# Nanobody recognition of an anti-sigma regulatory factor

The target was an anti-sigma regulatory factor (Ser/Thr protein kinase) from Saccharothrix.

Target sequence: MSAGHDGAAFDAGYDTAVLVVRDDGILWRKTTWLWLRERMHGWPVHDVLRVELVVAELLDNAQRYGLPRYVVELVLDRHAEILTIRVRNRAPRSGAGWPRAAGLAIVEALSEQWGVVAMGNSTTVWAKMRFAAV

Starting nanobody, numbered sequentially along the chain: DVQLVESGGGLVQPGGSLRLSCAASGFIENIALMGWFRQAPGKEREFIGAIFPDPGWTFYAVSVKGRFTISRDNSKNTLYLQMNSLRPEDTAVYYCAAVPWGVPSFSNLYYWGQGTLVTVSS

This is the structural model for those sequences.
């Protein structure tokens, strides 16, 4: 049972993955998409698509309502069969809340649970998604 | 390219039902996900629900779960939205949308129809 990829993928036994996203313009979506595909190598395509949708919507909201830099974290709990997605941004000093946009409706529809945590000058939006054992 | 054409909109009374259709044509094998959105006057476009065509998995916004059903007729490449127990708040232009495989950007690469108006009024 050898790792067939960069060794950071979930199918190679890793349980966490982190990506730092800077607001450097047009390439961040492609970088995030390629990063997701590498980490989720060997997963069913429909599960990868669901995670791609949730991550994209969480990042769009972080960029719209928060300040760079952005951190995407995936944490796989193999026992519970839950993938936790966290997207963290710097919060503006005013602390405005997250309005209900169409993207959060997609996150809510695809997740077992989701929420927002504010700590100091950062905000994290998280989502938990259930997947069958791989 | 993919083209999407909605039909079936109209005037319906509260508590009534209506079925919308979305005919897809063009390079439809490039489609990973199809769905419905709506936009009421003066509001942002709202997600309703979607289907992964293979193997036919659906998911819905909380606001419509239990009242609306998405289905697809593969032989006619047609997506349906069955709307039951309609309320005045469901009045909107309804749009069909499709997401292609391998797209790195969600905001600029969805295919959209022109929309069909649904009015729920006494």
């Amino acid at each position: 049972m050898s790792a067939g990829h960069d060794g950071a993928a979930f199918d190679a036994g890793y349980d966490t993955a982190v990506l730092v996203v800077r607001d450097d313009g047009i390439l961040w979506r492609k970088t995030t998409w390629l990063w997701l595909r590498e980490r989720m190598h060997g997963w069913p395509v429909h599960d990868v698509l669901r995670v791609e949708l949730v991550v994209a919507e969480l990042l769009d909201n972080a960029q719209r309502y928060g300040l760079p830099r952005y951190v995407v974290e995936l944490v796989l709990d193999r026992h519970a069969e839950i993938l936790t997605i966290r997207v963290r941004n710097r919060a503006p000093r005013s602390g405005a809340g997250w309005p209900r946009a169409a993207g959060l409706a997609i996150v809510e529809a695809l997740s077992e649970q989701w929420g927002v945590v504010a700590m100091g000058n950062s905000t994290t939006v998280w989502a938990k998604m259930r997947f069958a054992a791989v | 390219d993919v083209q999407l054409v909605e039909s079936g909109g109209g005037l319906v009374q509260p508590g009534g039902s209506l079925r919308l259709s979305c005919a897809a044509s063009g390079f439809i094998e490039n489609i990973a996900l199809m769905g419905w959105f709506r936009q009421a006057p003066g509001k942002e476009r709202e997600f309703i629900g979607a289907i992964f065509p293979d193997p036919g998995w659906t998911f819905y916004a909380v606001s419509v779960k239990g009242r609306f059903t998405i289905s697809r007729d593969n032989s006619k490449n047609t997506l349906y939205l069955q709307m039951n127990s309609l309320r005045p708040e469901d009045t909107a232009v309804y749009y069909c949308a499709a997401v292609p495989w391998g797209v790195p950007s969600f905001s600029n690469l969805y295919y959209w129809g022109q929309g069909t108006l649904v009015t729920v009024s006494s």

All structures, and all gains, losses and neutral outcomes, were computed rather than measured.

## 1. V103Y and F106K

These two CDR3 replacements reduced predicted binding relative to the starting design, the first incumbent. V103 had grazed target W33, whereas the tyrosine rested against it. F106 had lacked a steady partner, and the lysine met target I26. The pose also shifted, and binder F52 reached target H46. The added contacts did not explain the loss.

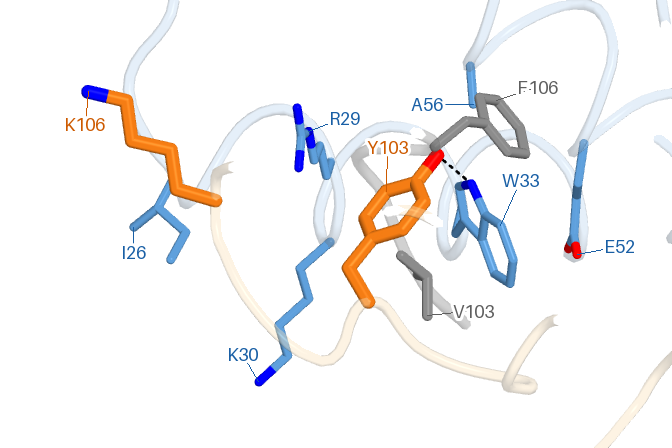
V103Y and F106K near target I26, R29 and W33, with the old binder overlaid on the new pose (old side chains gray, new ones orange, target residues blue). These views use one predicted model apiece and draw its polar contacts as dashes; only those that persist from model to model count as bonds in the text.

## 2. L33V and G102L

Predicted affinity was about the same for this mutant. In CDR1, the shorter valine kept only a marginal hold on target L53, while L102 in CDR3 brushed target R37 as well as W33. In a shifted pose, binder Y110 gained a hydrogen bond to target E57, so gains and losses may have cancelled. The incumbent stayed.

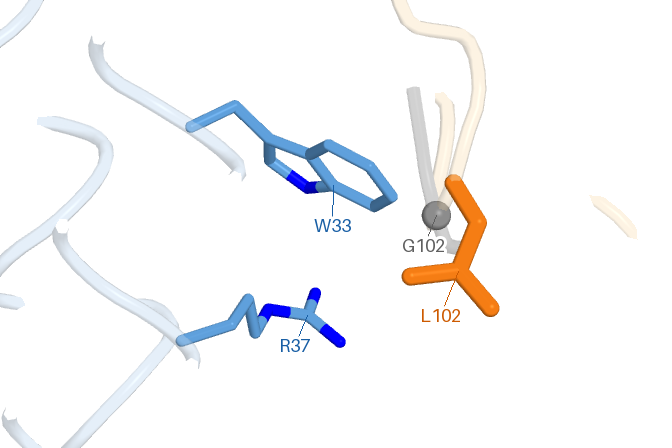
G102L beside target W33 and R37.

## 3. L33I

The L33I replacement was predicted to be harmless, but was not adopted. Isoleucine lay against target L53 as leucine had, suggesting that this hydrophobic contact tolerated different branching.

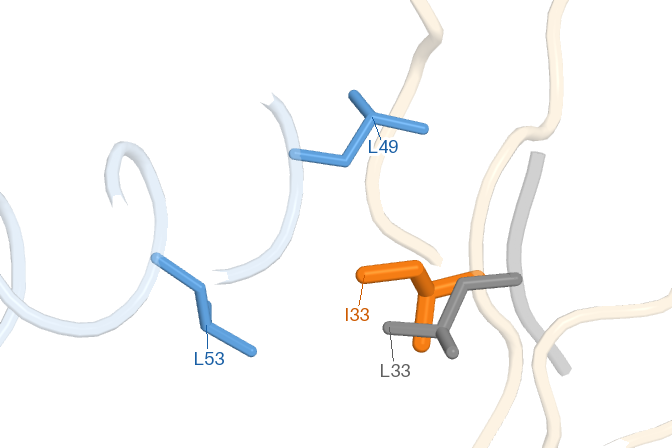
L33I with target L49 and L53.

## 4. F59H

F59H, in CDR2, was computed to be highly unfavorable. The phenylalanine had rested on target L110, and with histidine no reliable binding arrangement emerged. Histidine is aromatic but smaller and more polar, so this site probably depended on a hydrophobic ring covering the leucine.

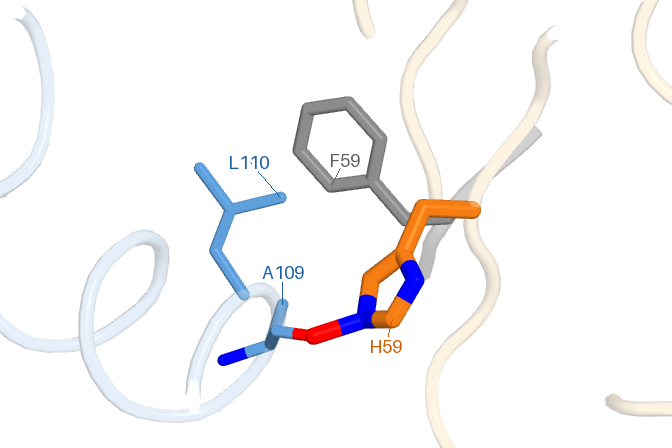
F59H near target A109 and L110.

## 5. F106W

With F106W, predicted binding was essentially unchanged, and the incumbent stood. Neither ring held a steady target contact. A salt bridge appeared between binder E44 and target R64, without evident benefit.

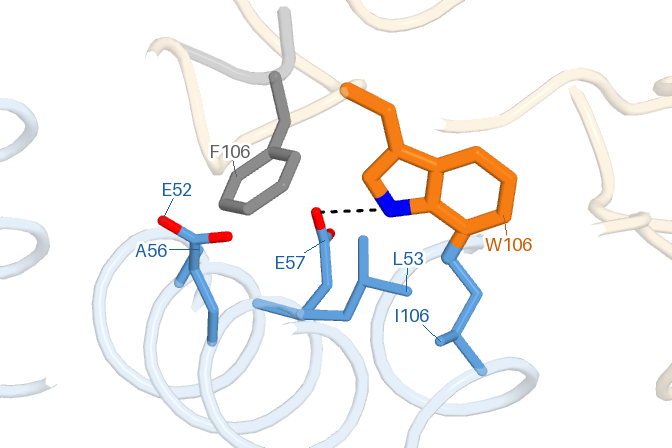
F106W with target L53, A56, E57 and I106.

## 6. F59D, F106N and Y110H

This mutant was expected to be a much weaker binder. It could not be placed reliably on the target. Of the original residues, only F59 had a steady partner, target L110. Putting a charge beside that leucine was a plausible cause, consistent with F59H, although the other replacements could have contributed.

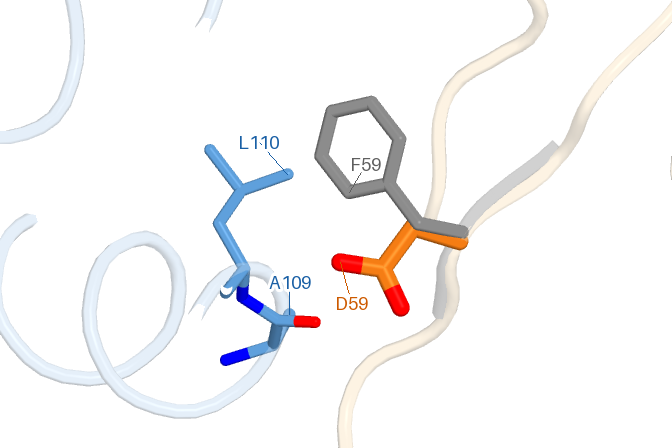
F59D near target A109 and L110, with the mutant overlaid on the earlier pose.

## 7. F106I

F106I was computed to be roughly neutral and was not kept. Isoleucine, like phenylalanine and tryptophan, found no lasting partner. At this stage, the position apparently accepted hydrophobic side chains of varied shape.

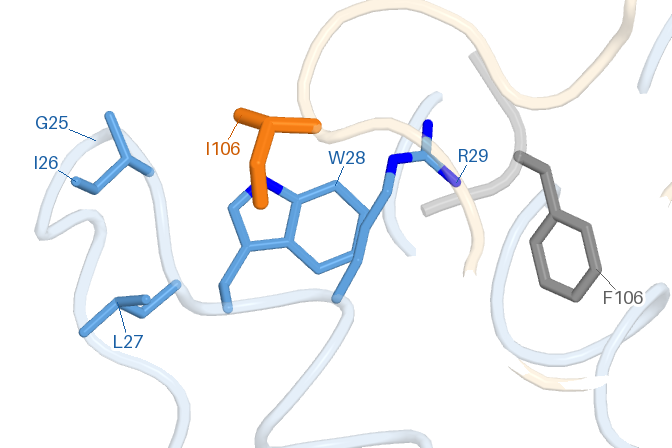
F106I near target I26, W28 and R29, with the old binder overlaid on the new pose.

## 8. A32V and F52E

Together, these replacements left predicted affinity about level and the incumbent in place. F52 in CDR2 had covered target L49 and R50, whereas the glutamate lay against target H46. V32 now met target L49, perhaps compensating for the missing ring. Binder E44 also formed a salt bridge with target R64, and binder W101 reached target R37.

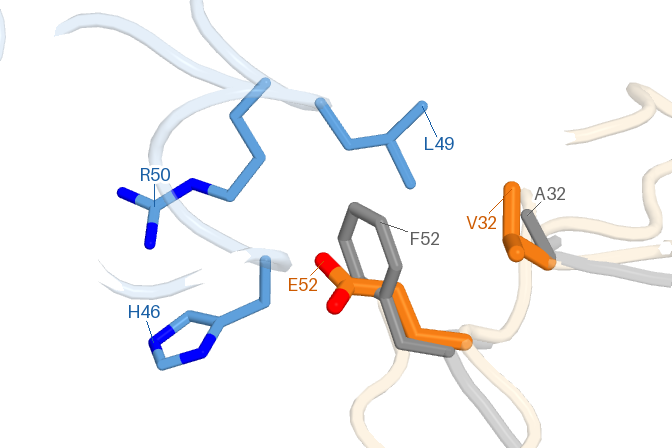
F52E and A32V with target H46, L49 and R50.

## 9. P55A

Predicted binding was little changed by P55A, which was not retained. Neither residue at this CDR2 position engaged the target steadily, and a new contact between binder F106 and target R29 brought no clear advantage.

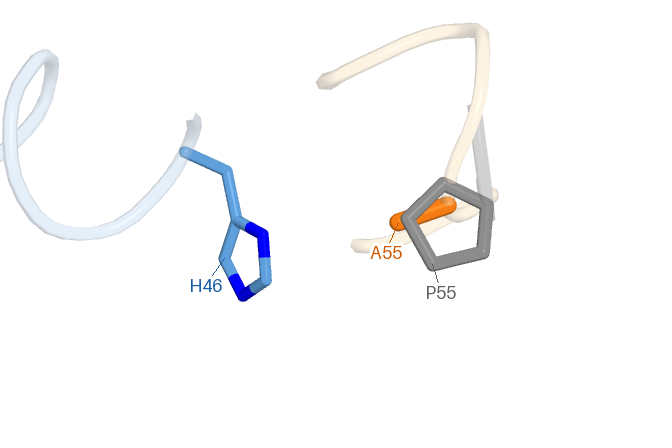
P55A near target H46.

## 10. F52Y and Y110L

This mutant was expected to bind about as well as the incumbent, which remained. Y52 kept the contact with target L49 and added a hydrogen bond to its backbone, but lost target R50, possibly an even exchange. Binder position 110 had no steady partner before or after.

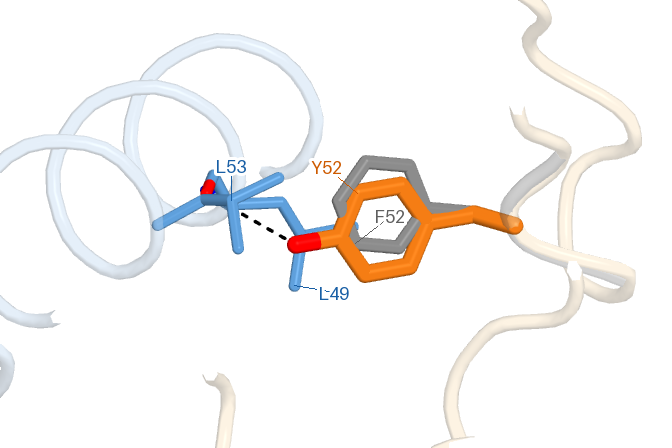
F52Y beside target L49 and L53, with the old binder overlaid on the new pose.

## 11. W57Y and P104L

Predicted binding was improved by this pair, and the mutant became the incumbent. W57 in CDR2 had spanned target H46 and R50, while the smaller tyrosine kept only R50. Neither proline nor leucine at binder position 104 made a steady contact. The contacts did not explain the gain, although removing proline may have let CDR3 settle differently.

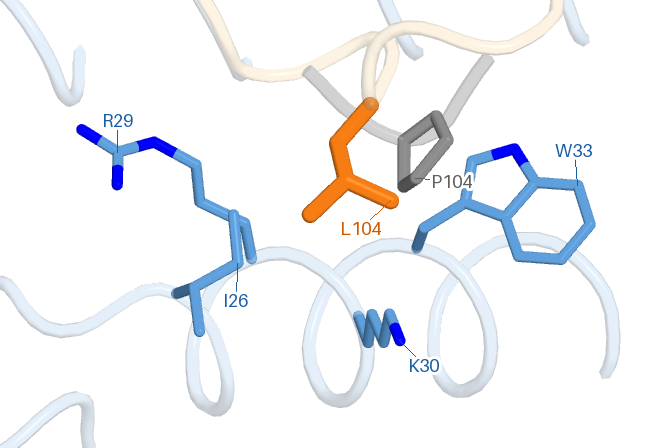
P104L near target I26, R29, K30 and W33.

## 12. L104Y, S105K and F106D

Predicted affinity was far lower with these CDR3 replacements. Y104 gained contacts with target R29 and W33, but K105 lost the serine's light touch on target A56, and D106 only skimmed target I26 and R29. Binder P55 also lost the contact with target H46 that it made in the incumbent. Two new charges may have disturbed the loop, though no single cause was isolated.

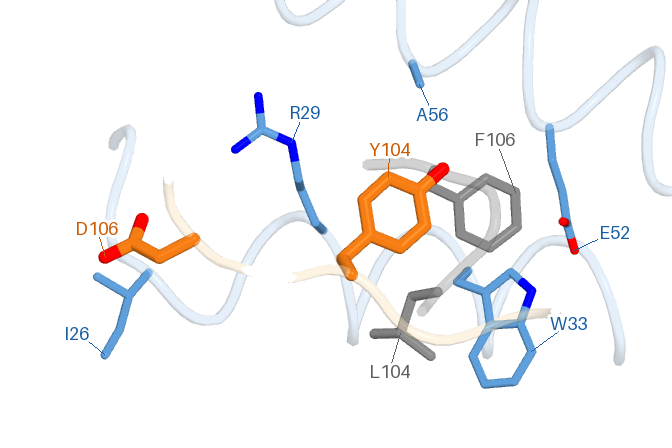
F106D and L104Y near target I26, R29 and W33, with the old binder overlaid on the new pose.

## 13. P55V, V103G and L109Y

This combination was computed to be favorable, and all three replacements were carried forward. P55 had met only target H46, while valine also reached target V45, a suitable aliphatic partner. Binder positions 103 and 109 made no steady contacts in either form, but could have contributed through the shape of CDR3.

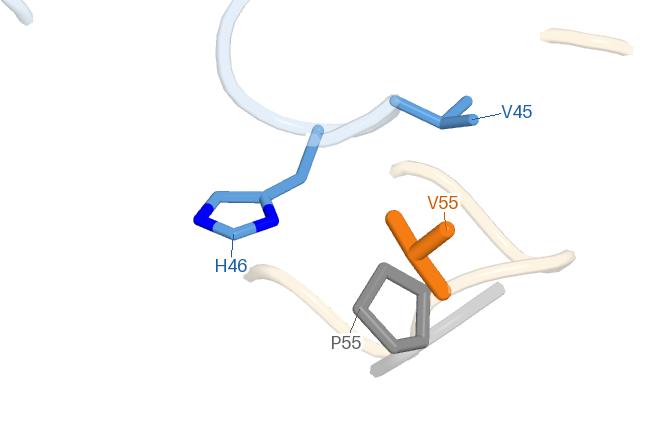
P55V beside target V45 and H46.

## 14. F52I, V55D and L104F

These replacements were predicted to be harmful together. F52 had covered target L49, R50 and L53, whereas isoleucine met H46 and L49. D55 hydrogen-bonded to target H46 but gave up V45. F104 kept the leucine's contact with target E52 and, like binder A32, gained target L49. Poorer hydrophobic coverage by CDR2 may have outweighed these additions.

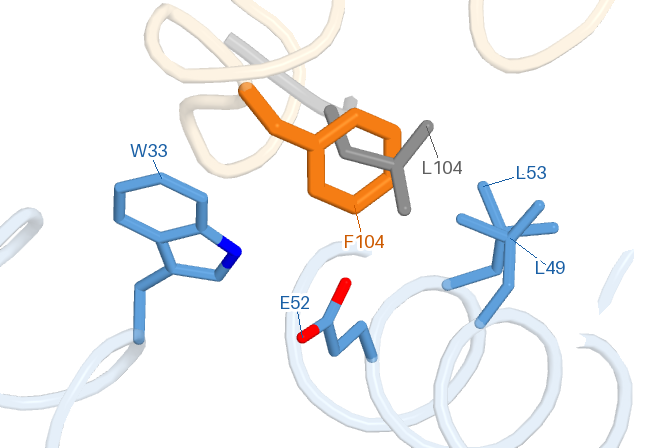
L104F with target W33, L49, E52 and L53.

## 15. D54E, N108S and Y110A

The mutant was expected to be a stronger binder and replaced the incumbent. N108 in CDR3 had simply leaned on target R29, while the serine hydrogen-bonded to target R29 and D60. A hydroxyl can both accept and donate hydrogen bonds, which probably suited these oppositely charged residues. Binder L104 also gained target W33. Binder positions 54 and 110 remained without steady partners, but indirect effects could not be excluded.

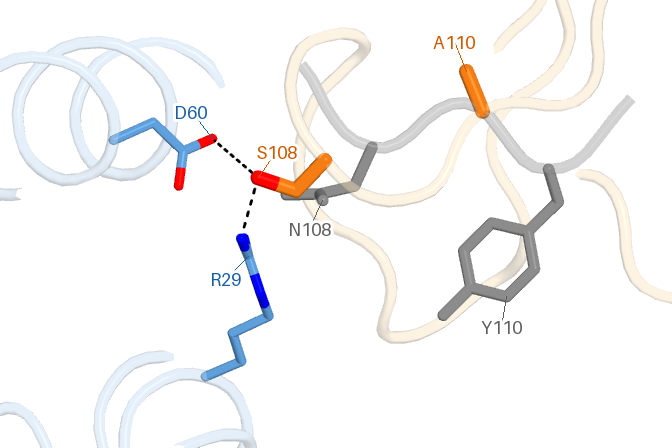
N108S and Y110A with target R29 and D60.

## 16. Y57W and L104Y

Predicted binding was practically unchanged by this pair, so neither replacement was kept. The tryptophan retained target R50 and added target L110, while Y104 exchanged target W33 and A56 for R29. Binder V55 lost target H46. The larger rings seemed to redistribute contacts with no net benefit.

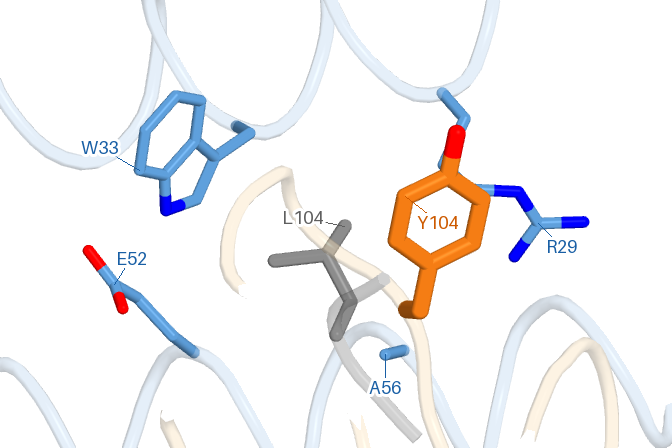
L104Y near target R29, W33, E52 and A56.

## 17. W101P

W101P gave higher predicted affinity and was carried forward. The tryptophan had lain against target L49, the proline had no steady partner, and binder L104 lost its hold on target W33. These lost contacts did not account for the gain. Proline restricts the backbone and may have favored a CDR3 conformation suited to the target.

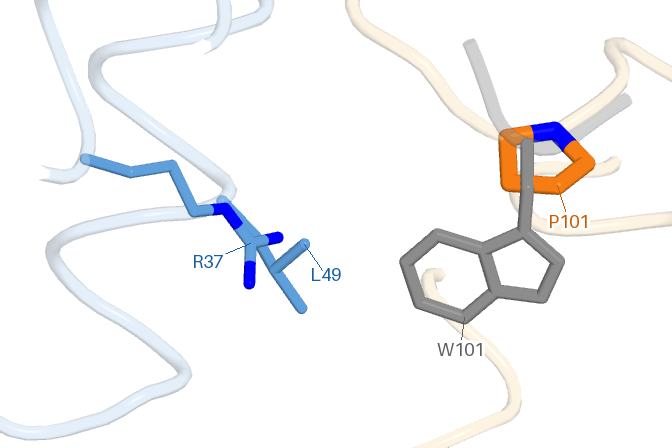
W101P near target R37 and L49.

## 18. L33I, V55H and G103F

This mutant was computed to be unfavorable and was set aside. I33 preserved the contact with target L53, and H55 kept target V45 and L49 but lost H46. Where G103 had grazed target W33 and A56, phenylalanine pressed against both, along with target R29, T32, E52, V55 and L59. Binder L104 and Y109 also engaged target R29, the latter by a hydrogen bond. However, binder F52 lost target R50 and binder S107 lost target D60, so accommodating the ring may have strained established contacts.

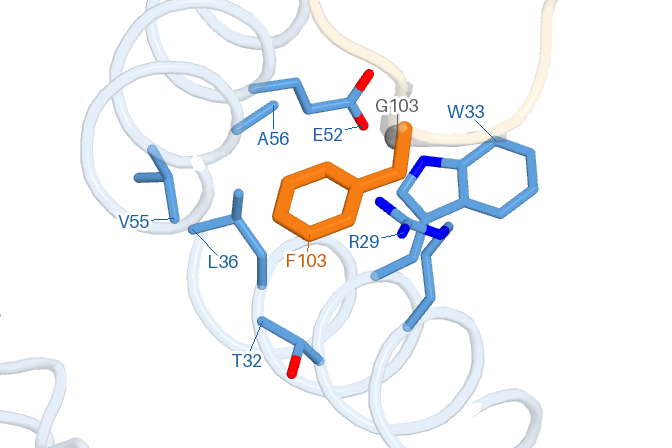
G103F among target R29, T32, W33, E52, V55 and A56.

## The final design and what the predictions favor

The best design carried D54E, P55V, W57Y, W101P, V103G, P104L, N108S, L109Y and Y110A. Its predicted binding was greatly improved over the start, and its interface was modelled with confidence.

Final sequence: DVQLVESGGGLVQPGGSLRLSCAASGFIENIALMGWFRQAPGKEREFIGAIFPEVGYTFYAVSVKGRFTISRDNSKNTLYLQMNSLRPEDTAVYYCAAVPPGGLSFSSYAYWGQGTLVTVSS

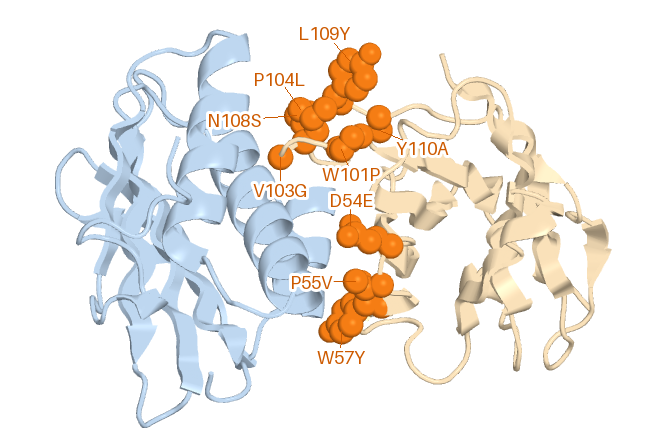
The final complex, with the target pale blue, the binder pale orange and the side chains that differ from the start as orange spheres.

The predictions favor a largely hydrophobic binder face against the target's helices. The clearest preference is for phenylalanine at binder position 59, over target L53 and L110. Binder L33 also meets target L53, where isoleucine serves about equally well. In CDR2, F52 covers target L49, R50 and L53, the small aliphatic V55 meets target V45, H46 and L49, and aromatic Y57 lies against target R50. Framework F47, on target A105 and I106, and V62, on target E108, were never varied.

In CDR3, the predictions favor small polar side chains facing the target's charged residues. Binder S105 sits against target A56 and E57, S107 and the F106 backbone hydrogen-bond to target E57, and S108 hydrogen-bonds to target R29. Proline is preferred to tryptophan at binder position 101, possibly for loop shape.

The predictions argue most clearly against polar or charged residues at binder position 59. Charges at binder positions 55, 105 and 106 and aromatic rings at 103 also warrant caution, though they were tested only alongside other replacements. Added contacts alone were a poor guide to predicted affinity.